The target was an archaeal protein containing an ArnR1-like winged helix-turn-helix domain, and the sequence used may represent just one domain of it.

Target sequence: MDEGFILANKFRRVIFDELVSGETDIKRIWKKNRMIPRVAQRIIDEFISGGIVEKKGNTYVFTEEGKKLVETIGK

Starting minibinder, 85 residues: MSLEEGVKELKRLKREKGKKSDDEEEKEVVRKLLEDNPDWVRENGKVFSDMSKDKQKEVIKEVYEEDEEWGEILAILMLAVLKSQ

Co-folded model of the target and the binder:
């Protein structure tokens, strides 16, 4: 998954930035950002399918590939 | 008007006016909020409007259970979205 995919959609950027900040709870993400839950879940599922996020129990965290992308976008 | 500014204004209006008014001020805030936030309407509003009525009710209930004020405001916003379709 490349940075262009994330930067092309405002809500992909929002969720990506929440994960960068250390937030792992999708409920907190969609509450704070005024999204409906299905939109937030769809974007999280896209990040999982793209290999940059993984589900650990009830939380979502970056994979090693995802951490590299964080460094790239942060530049 | 940002989405969060609009949500805060709607919370203020509901707190001050409650059920005592047929609120033209509330309707105008809703209209402005949706007009000024097209990305939100495209991503959240359209996804909601394409759901069945049963799923729409489930979404509102889910949001309401996590944040009652946001759930109430979301219902108002989505009613306006559905009327505009």
């Amino acid at each position: 998954m490349d940075e262009g995919f994330i930067l092309a959609n405002k809500f992909r950027r929002v969720i990506f930035d929440e994960l960068v900040s250390g937030e792992t709870d999708i409920k907190r993400i969609w509450k704070k950002n005024r999204m409906i839950p299905r939109v937030a879940q769809r974007i999280i599922d896209e990040f999982i399918s793209g290999g940059i996020v993984e589900k650990k129990g009830n939380t979502y965290v970056f994979t090693e590939e995802g951490k590299k992308l964080v460094e790239t976008i942060g530049k | 008007m940002s989405l969060e500014e609009g949500v805060k204004e709607l919370k203020r209006l509901k707190r001050e006016k409650g059920k005592k008014s047929d609120d033209e001020e509330e309707k105008e805030v809703v209209r402005k909020l949706l007009e000024d936030n097209p990305d939100w309407v495209r991503e959240n509003g359209k996804v909601f409007s394409d759901m069945s009525k049963d799923k729409q009710k489930e979404v509102i209930k889910e949001v309401y259970e996590e944040d009652e004020e946001w759930g109430e405001i979301l219902a108002i916003l989505m009613l306006a979205v559905l009327k505009s379709q």

The site on the target combined a nonpolar surface (F11, W30, M35, I36, P37 and V39) with the polar N9 and many basic residues (K10, K27, K31, R34, R38 and R42). The starting binder met it with helices 1, 3, 4 and 5 and the loop residue M51. All structures and outcomes described here were computed, and none was confirmed experimentally. Each trial modified the best design so far and was compared with it. Below, residues belong to the binder unless identified as the target's.

## Trial 1

E4K+V7I+W40E sharply decreased predicted affinity. E4 had formed a salt bridge with target R34, which V7 only grazed, while W40 had hydrogen-bonded to that arginine's backbone and rested against target F11. The variant could not be placed reliably. Either the charge reversal or the loss of the aromatic ring might have contributed.

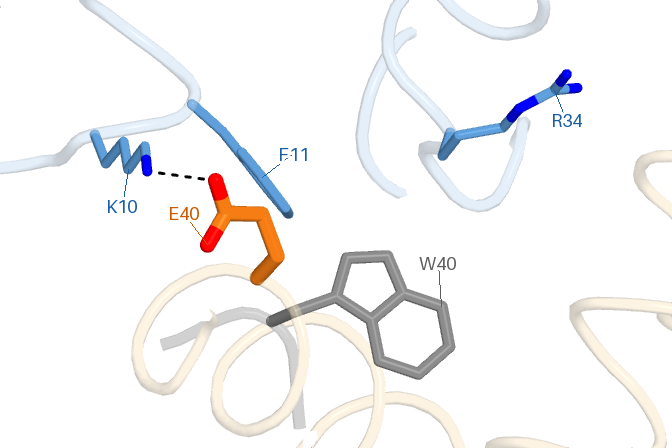
W40E near target K10, F11 and R34, with the old side chain in gray, the new one in orange and target residues in blue. Here and below, any dashes link polar atoms that lie close in one sampled model; the text goes by what most predictions agree on, which may be fewer bonds.

## Trial 2

K19L+D39E+W40N was predicted to be strongly deleterious, leaving no dependable model of the complex. K19 had made no lasting contact, and D39 had only brushed target K10 and F11. Suspicion therefore fell mainly on W40N, since asparagine offers little surface to target F11, although its effect was not isolated.

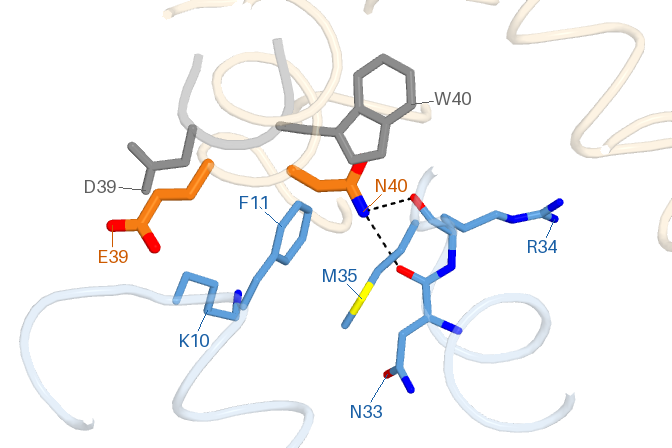
W40N and D39E beside target K10, F11, N33, R34 and M35.

## Trial 3

L3D alone caused a large decrease in predicted affinity. L3 had lain against target R34, and although aspartate could in principle pair with arginine, no reliable binding mode emerged. The leucine probably supplied nonpolar packing or helped to seat helix 1.

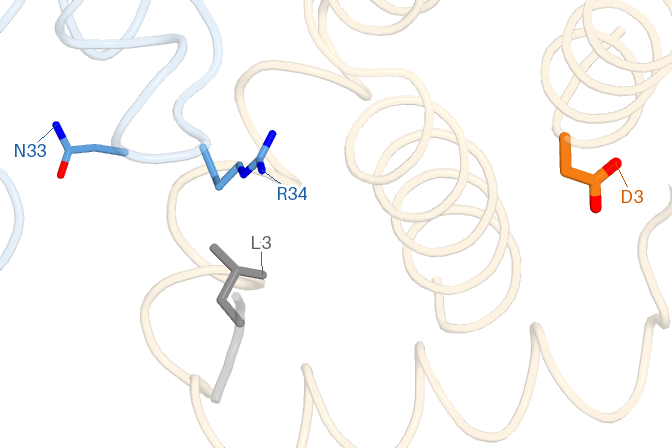
L3D superimposed on the earlier design's pose, with target N33 and R34.

## Trial 4

E26F+K55E increased predicted affinity. Position 55, previously without a stable contact, now formed a salt bridge with target R38, while position 26 remained uninvolved. F48 also gained contact with target I36, and E62 with target W30. Placing an acid near the arginine was a plausible cause, though an indirect effect of F26 could not be excluded. Both substitutions were carried forward.

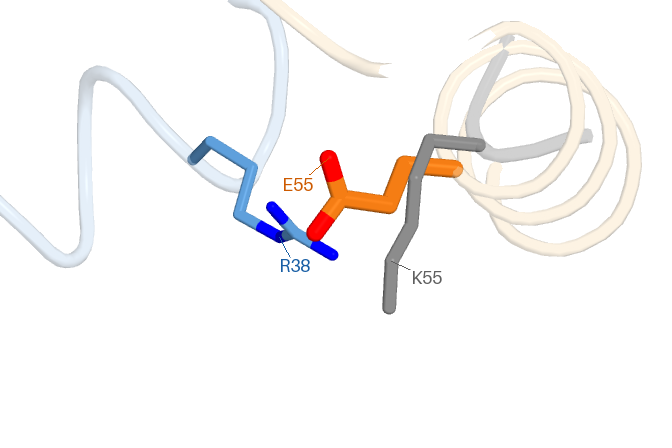
K55E and target R38.

## Trial 5

With V7I+K19Y+E66D, predicted affinity decreased. D66 preserved the salt bridges to target K27 and K31 but lost the glutamate's packing against target W30, suggesting that side-chain length mattered as well as charge. I7 made fuller contact with target R34, and Y19 stayed out of the interface.

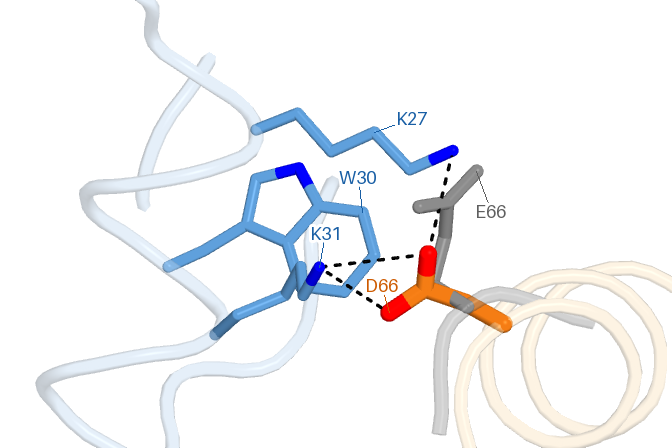
E66D with target K27, W30 and K31.

## Trial 6

E4K+E55D+W70L was predicted to be deleterious. Target R34 lost both its salt bridge to position 4 and its contact with the ring of W70, though it gained one with V7. L70 lay against target K31 instead, where E66 lost its packing. Because D55 still paired with target R38, the changes around target R34 seemed the likelier cause.

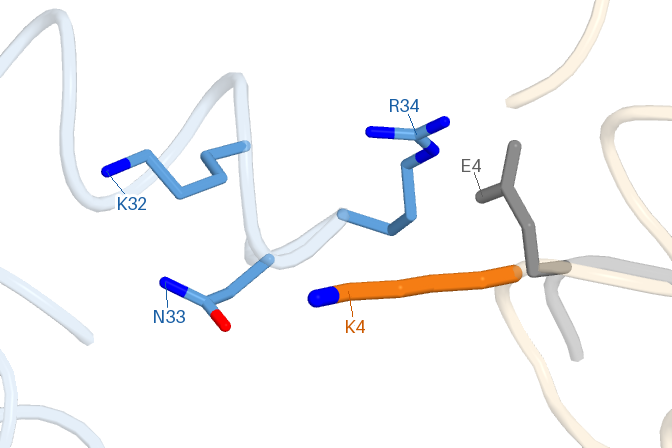
E4K near target K32, N33 and R34.

## Trial 7

D39N+E43D+E66V lowered predicted affinity. V66 touched target W30 but could not form salt bridges with target K27 and K31. D43 kept the hydrogen bond to target N9 but no longer reached target V39, and N39 remained peripheral. Removing two acids and shortening another probably suited this basic site poorly.

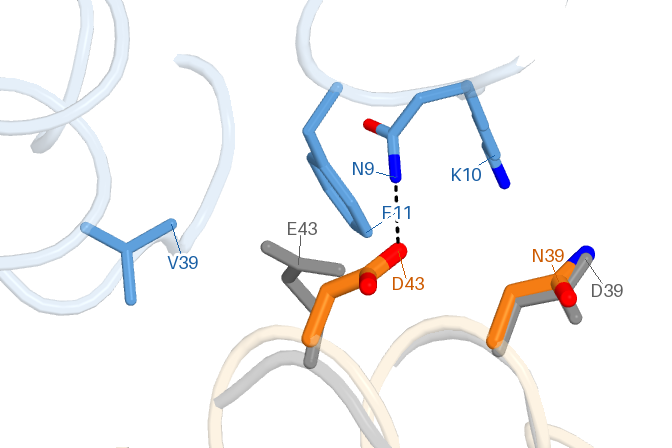
E43D and D39N with target N9, K10, F11 and V39.

## Trial 8

For E4A+F48H+L74P, predicted affinity decreased greatly, and the binder's placement became uncertain. Alanine removed the acid that had paired with target R34, while the other substitutions replaced nonpolar neighbors of target I36. Proline may also have distorted helix 5.

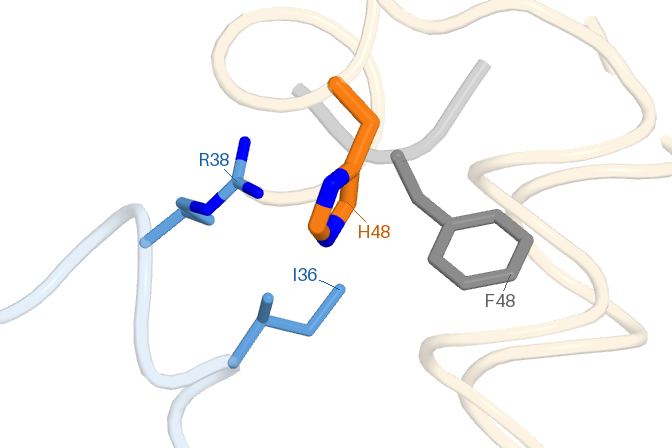
F48H overlaid on the earlier design's pose, with target I36 and R38.

## Trial 9

E62F was predicted to be deleterious. Phenylalanine lay against target W30 and P37 just as glutamate had, so the contacts did not explain the result. The loss of negative charge near a basic surface was one possibility.

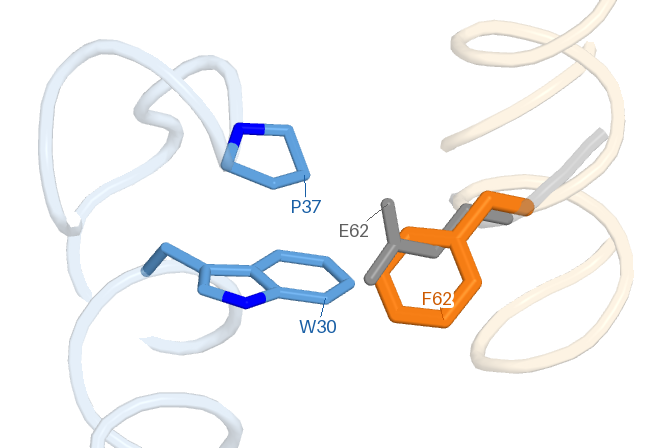
E62F beside target W30 and P37.

## Trial 10

E62W+V63M produced a steep decrease in predicted affinity. Both original residues had fitted against target W30 and P37. Their bulkier replacements may have crowded this patch, but the complex was modelled too uncertainly to tell.

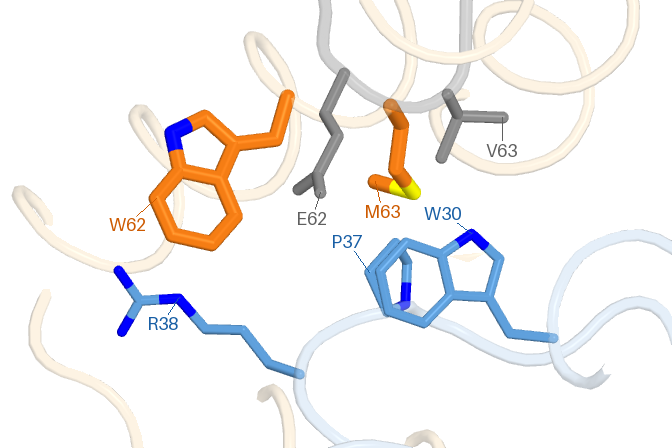
E62W and V63M with target W30, P37 and R38.

## Trial 11

E4D+E43K+E66D was predicted to be highly deleterious and yielded no trustworthy arrangement of the two chains. It shortened the acids that had paired with target R34, K27 and K31, and reversed the charge beside target N9, F11 and V39. These possible costs could not be separated.

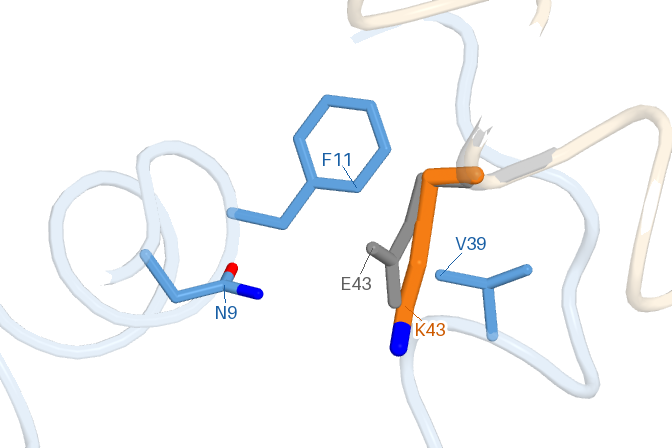
E43K near target N9, F11 and V39.

## Trial 12

E43K by itself decreased predicted affinity. Lysine retained the packing against target F11 and V39 but lost the hydrogen bond to target N9, and a new contact between M78 and target I36 did not compensate. The decrease was milder than in trial 11, suggesting that one or both shortened acids had added to the damage there.

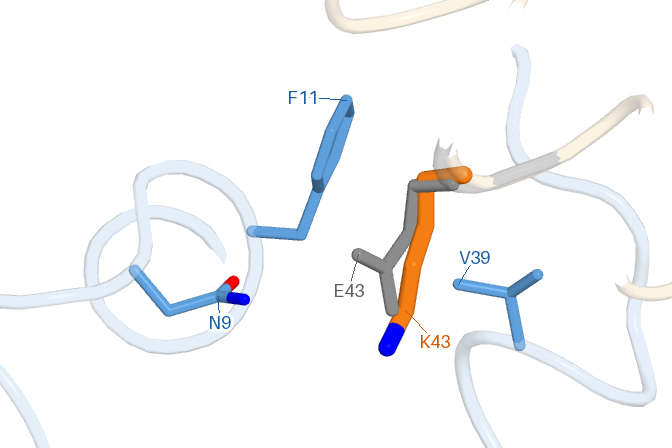
E43K with target N9, F11 and V39.

## Trial 13

E4D+E62D reduced predicted affinity despite conserving charge. D4 maintained the salt bridge to target R34, whereas D62 lost target P37 and scarcely reached target W30. E43 also lost contact with target V39. The longer glutamate at position 62 appeared to provide useful packing, although E4D may have shared responsibility.

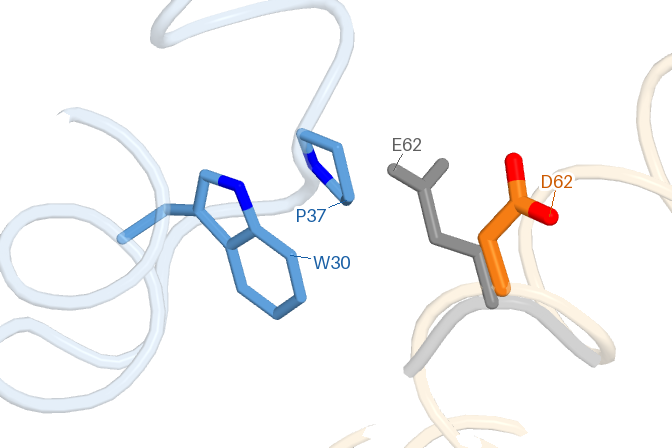
E62D beside target W30 and P37.

## Trial 14

W40E+E55D was predicted to be deleterious. E40 still touched target F11 and gained a salt bridge to target K10, while N44 took over the hydrogen bond to the backbone of target R34. D55 remained paired with target R38. However, E43 lost contact with target V39 and E62 with target W30, so the new charge pair may have come at the expense of overall fit.

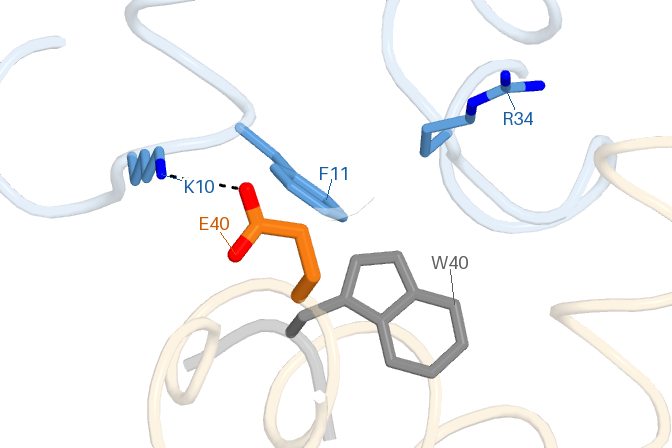
W40E with target K10, F11 and R34.

## Trial 15

After W40E+M51E+W70A, predicted affinity decreased sharply, and no credible complex was obtained. The original side chains had covered target F11, R38 and R34, respectively. Extra negative charge apparently could not replace so much packing surface, even at a basic site.

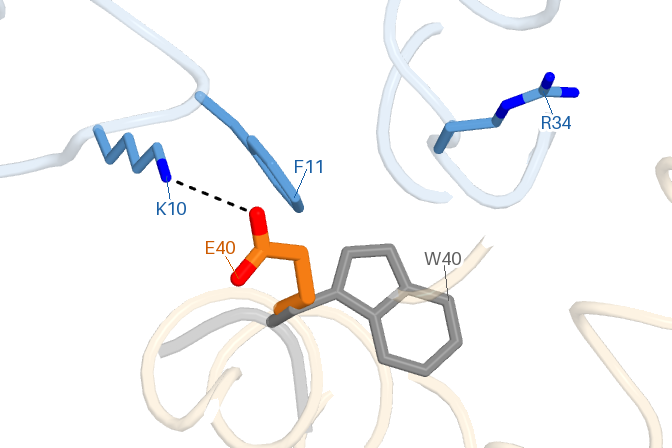
W40E near target K10, F11 and R34.

## Trial 16

E55L decreased predicted affinity. Leucine touched target R38 but could not form the salt bridge, and E43 lost contact with target V39. This single substitution supported the inference that the charge of E55 was useful in this design.

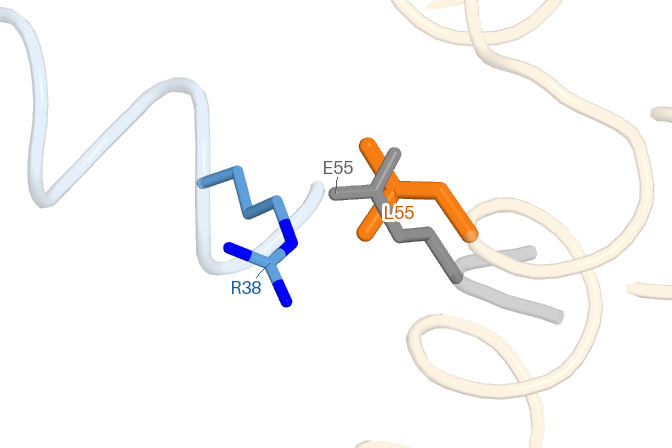
E55L and target R38.

## Trial 17

V47T+E68P+L77I was predicted to be beneficial. T47 kept valine's contact with target V39, added one with target I36 and hydrogen-bonded to target R42, consistent with threonine offering a hydroxyl on a valine-like shape. Neither P68 nor I77 engaged the target steadily, though indirect effects were possible. Elsewhere, D67 paired with target R34, E62 replaced E55 as the salt-bridge partner of target R38, and F48 lost contact with target I36. All three substitutions were carried forward.

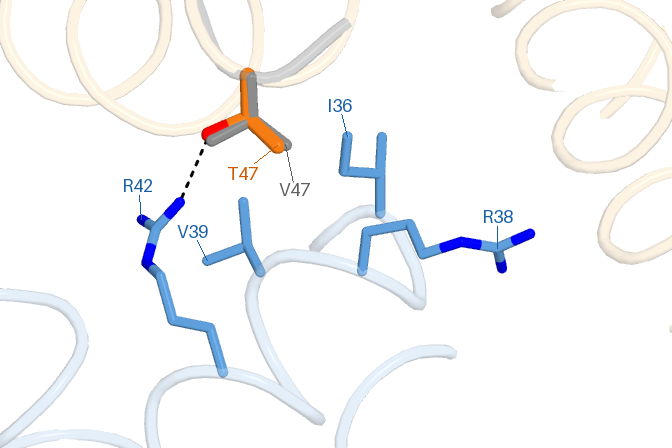
V47T among target I36, R38, V39 and R42.

## Trial 18

L3R+E66F greatly decreased predicted affinity and left the binding mode unresolved. L3R put a positive charge where leucine had met target R34, and E66F removed the acid bridging target K27 and K31. Both changes probably worked against the site's positive charge.

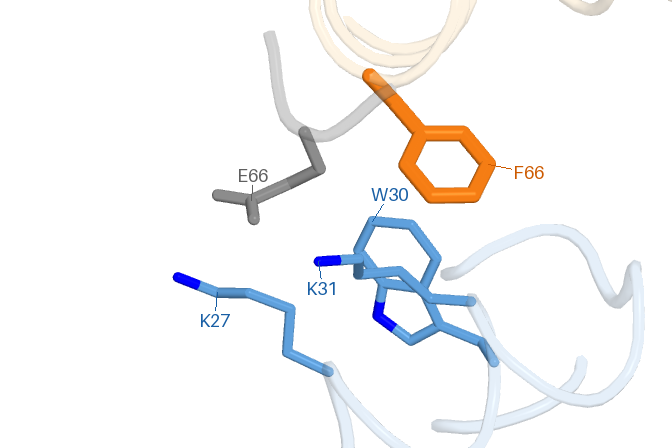
E66F superimposed on the earlier design's pose, with target K27, W30 and K31.

## Trial 19

V59E increased predicted affinity and was retained. Valine had contacted only target R38, whereas glutamate lay along target P37 as well and hydrogen-bonded to the arginine's backbone. T47 gained contact with target R38 and M78 with target I36, while E62 lost its salt bridge to target R38. The benefit seemed to arise from greater reach and the hydrogen bond, since E59 formed no salt bridge.

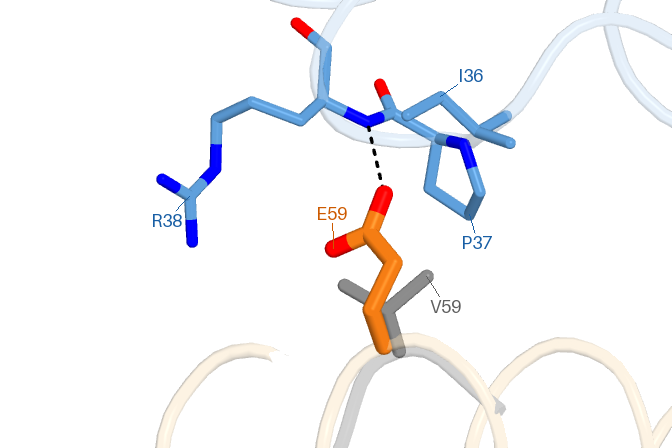
V59E with target I36, P37 and R38.

## The resulting design

The best design overall carried E26F+V47T+K55E+V59E+E68P+L77I, and its predicted affinity was far higher than that of the start, with a confidently modelled interface.

Final sequence: MSLEEGVKELKRLKREKGKKSDDEEFKEVVRKLLEDNPDWVRENGKTFSDMSKDEQKEEIKEVYEEDPEWGEILAIIMLAVLKSQ

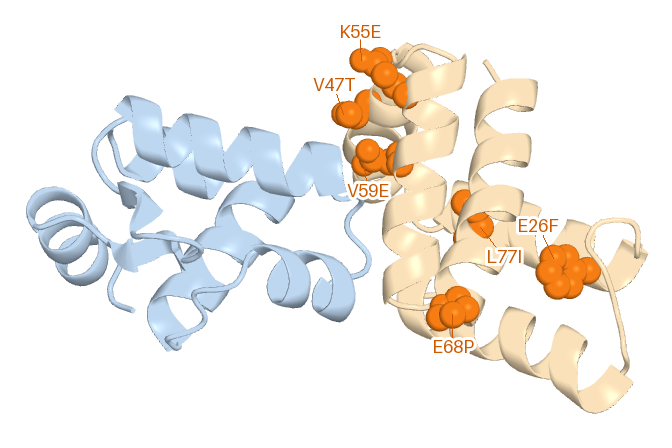
The final complex, with the target in pale blue, the binder in pale orange and side chains that differ from the start as orange spheres.

The predictions favored a binder that combined nonpolar packing with long acidic side chains. Target R34 was best surrounded by a leucine at position 3, an acid at 4 and tryptophans at 40 and 70, with W40 also covering target F11. Glutamate was preferred at 43, facing target N9, V39 and R42, at 62, against target W30 and P37, and at 66, between target K27 and K31. Around target I36 to R42, the favored residues were a small hydrogen-bonding threonine at 47 and a glutamate at 59, supported by the backbone hydrogen bond from N44 and by nonpolar M51, V63, L74 and M78. Glutamate also outperformed leucine at 55, although its salt bridge was absent from the final model.

The predictions disfavored lysine at 43, aspartate at 3 and phenylalanine at 62, each tested alone. Combined substitutions argued, less directly, against positive charge near target R34, shortening or neutralizing the interface glutamates, adding bulk against target W30 and P37, placing proline at 74 and replacing the tryptophans. Added negative charge was favored where it made a new polar contact while preserving the packing around it.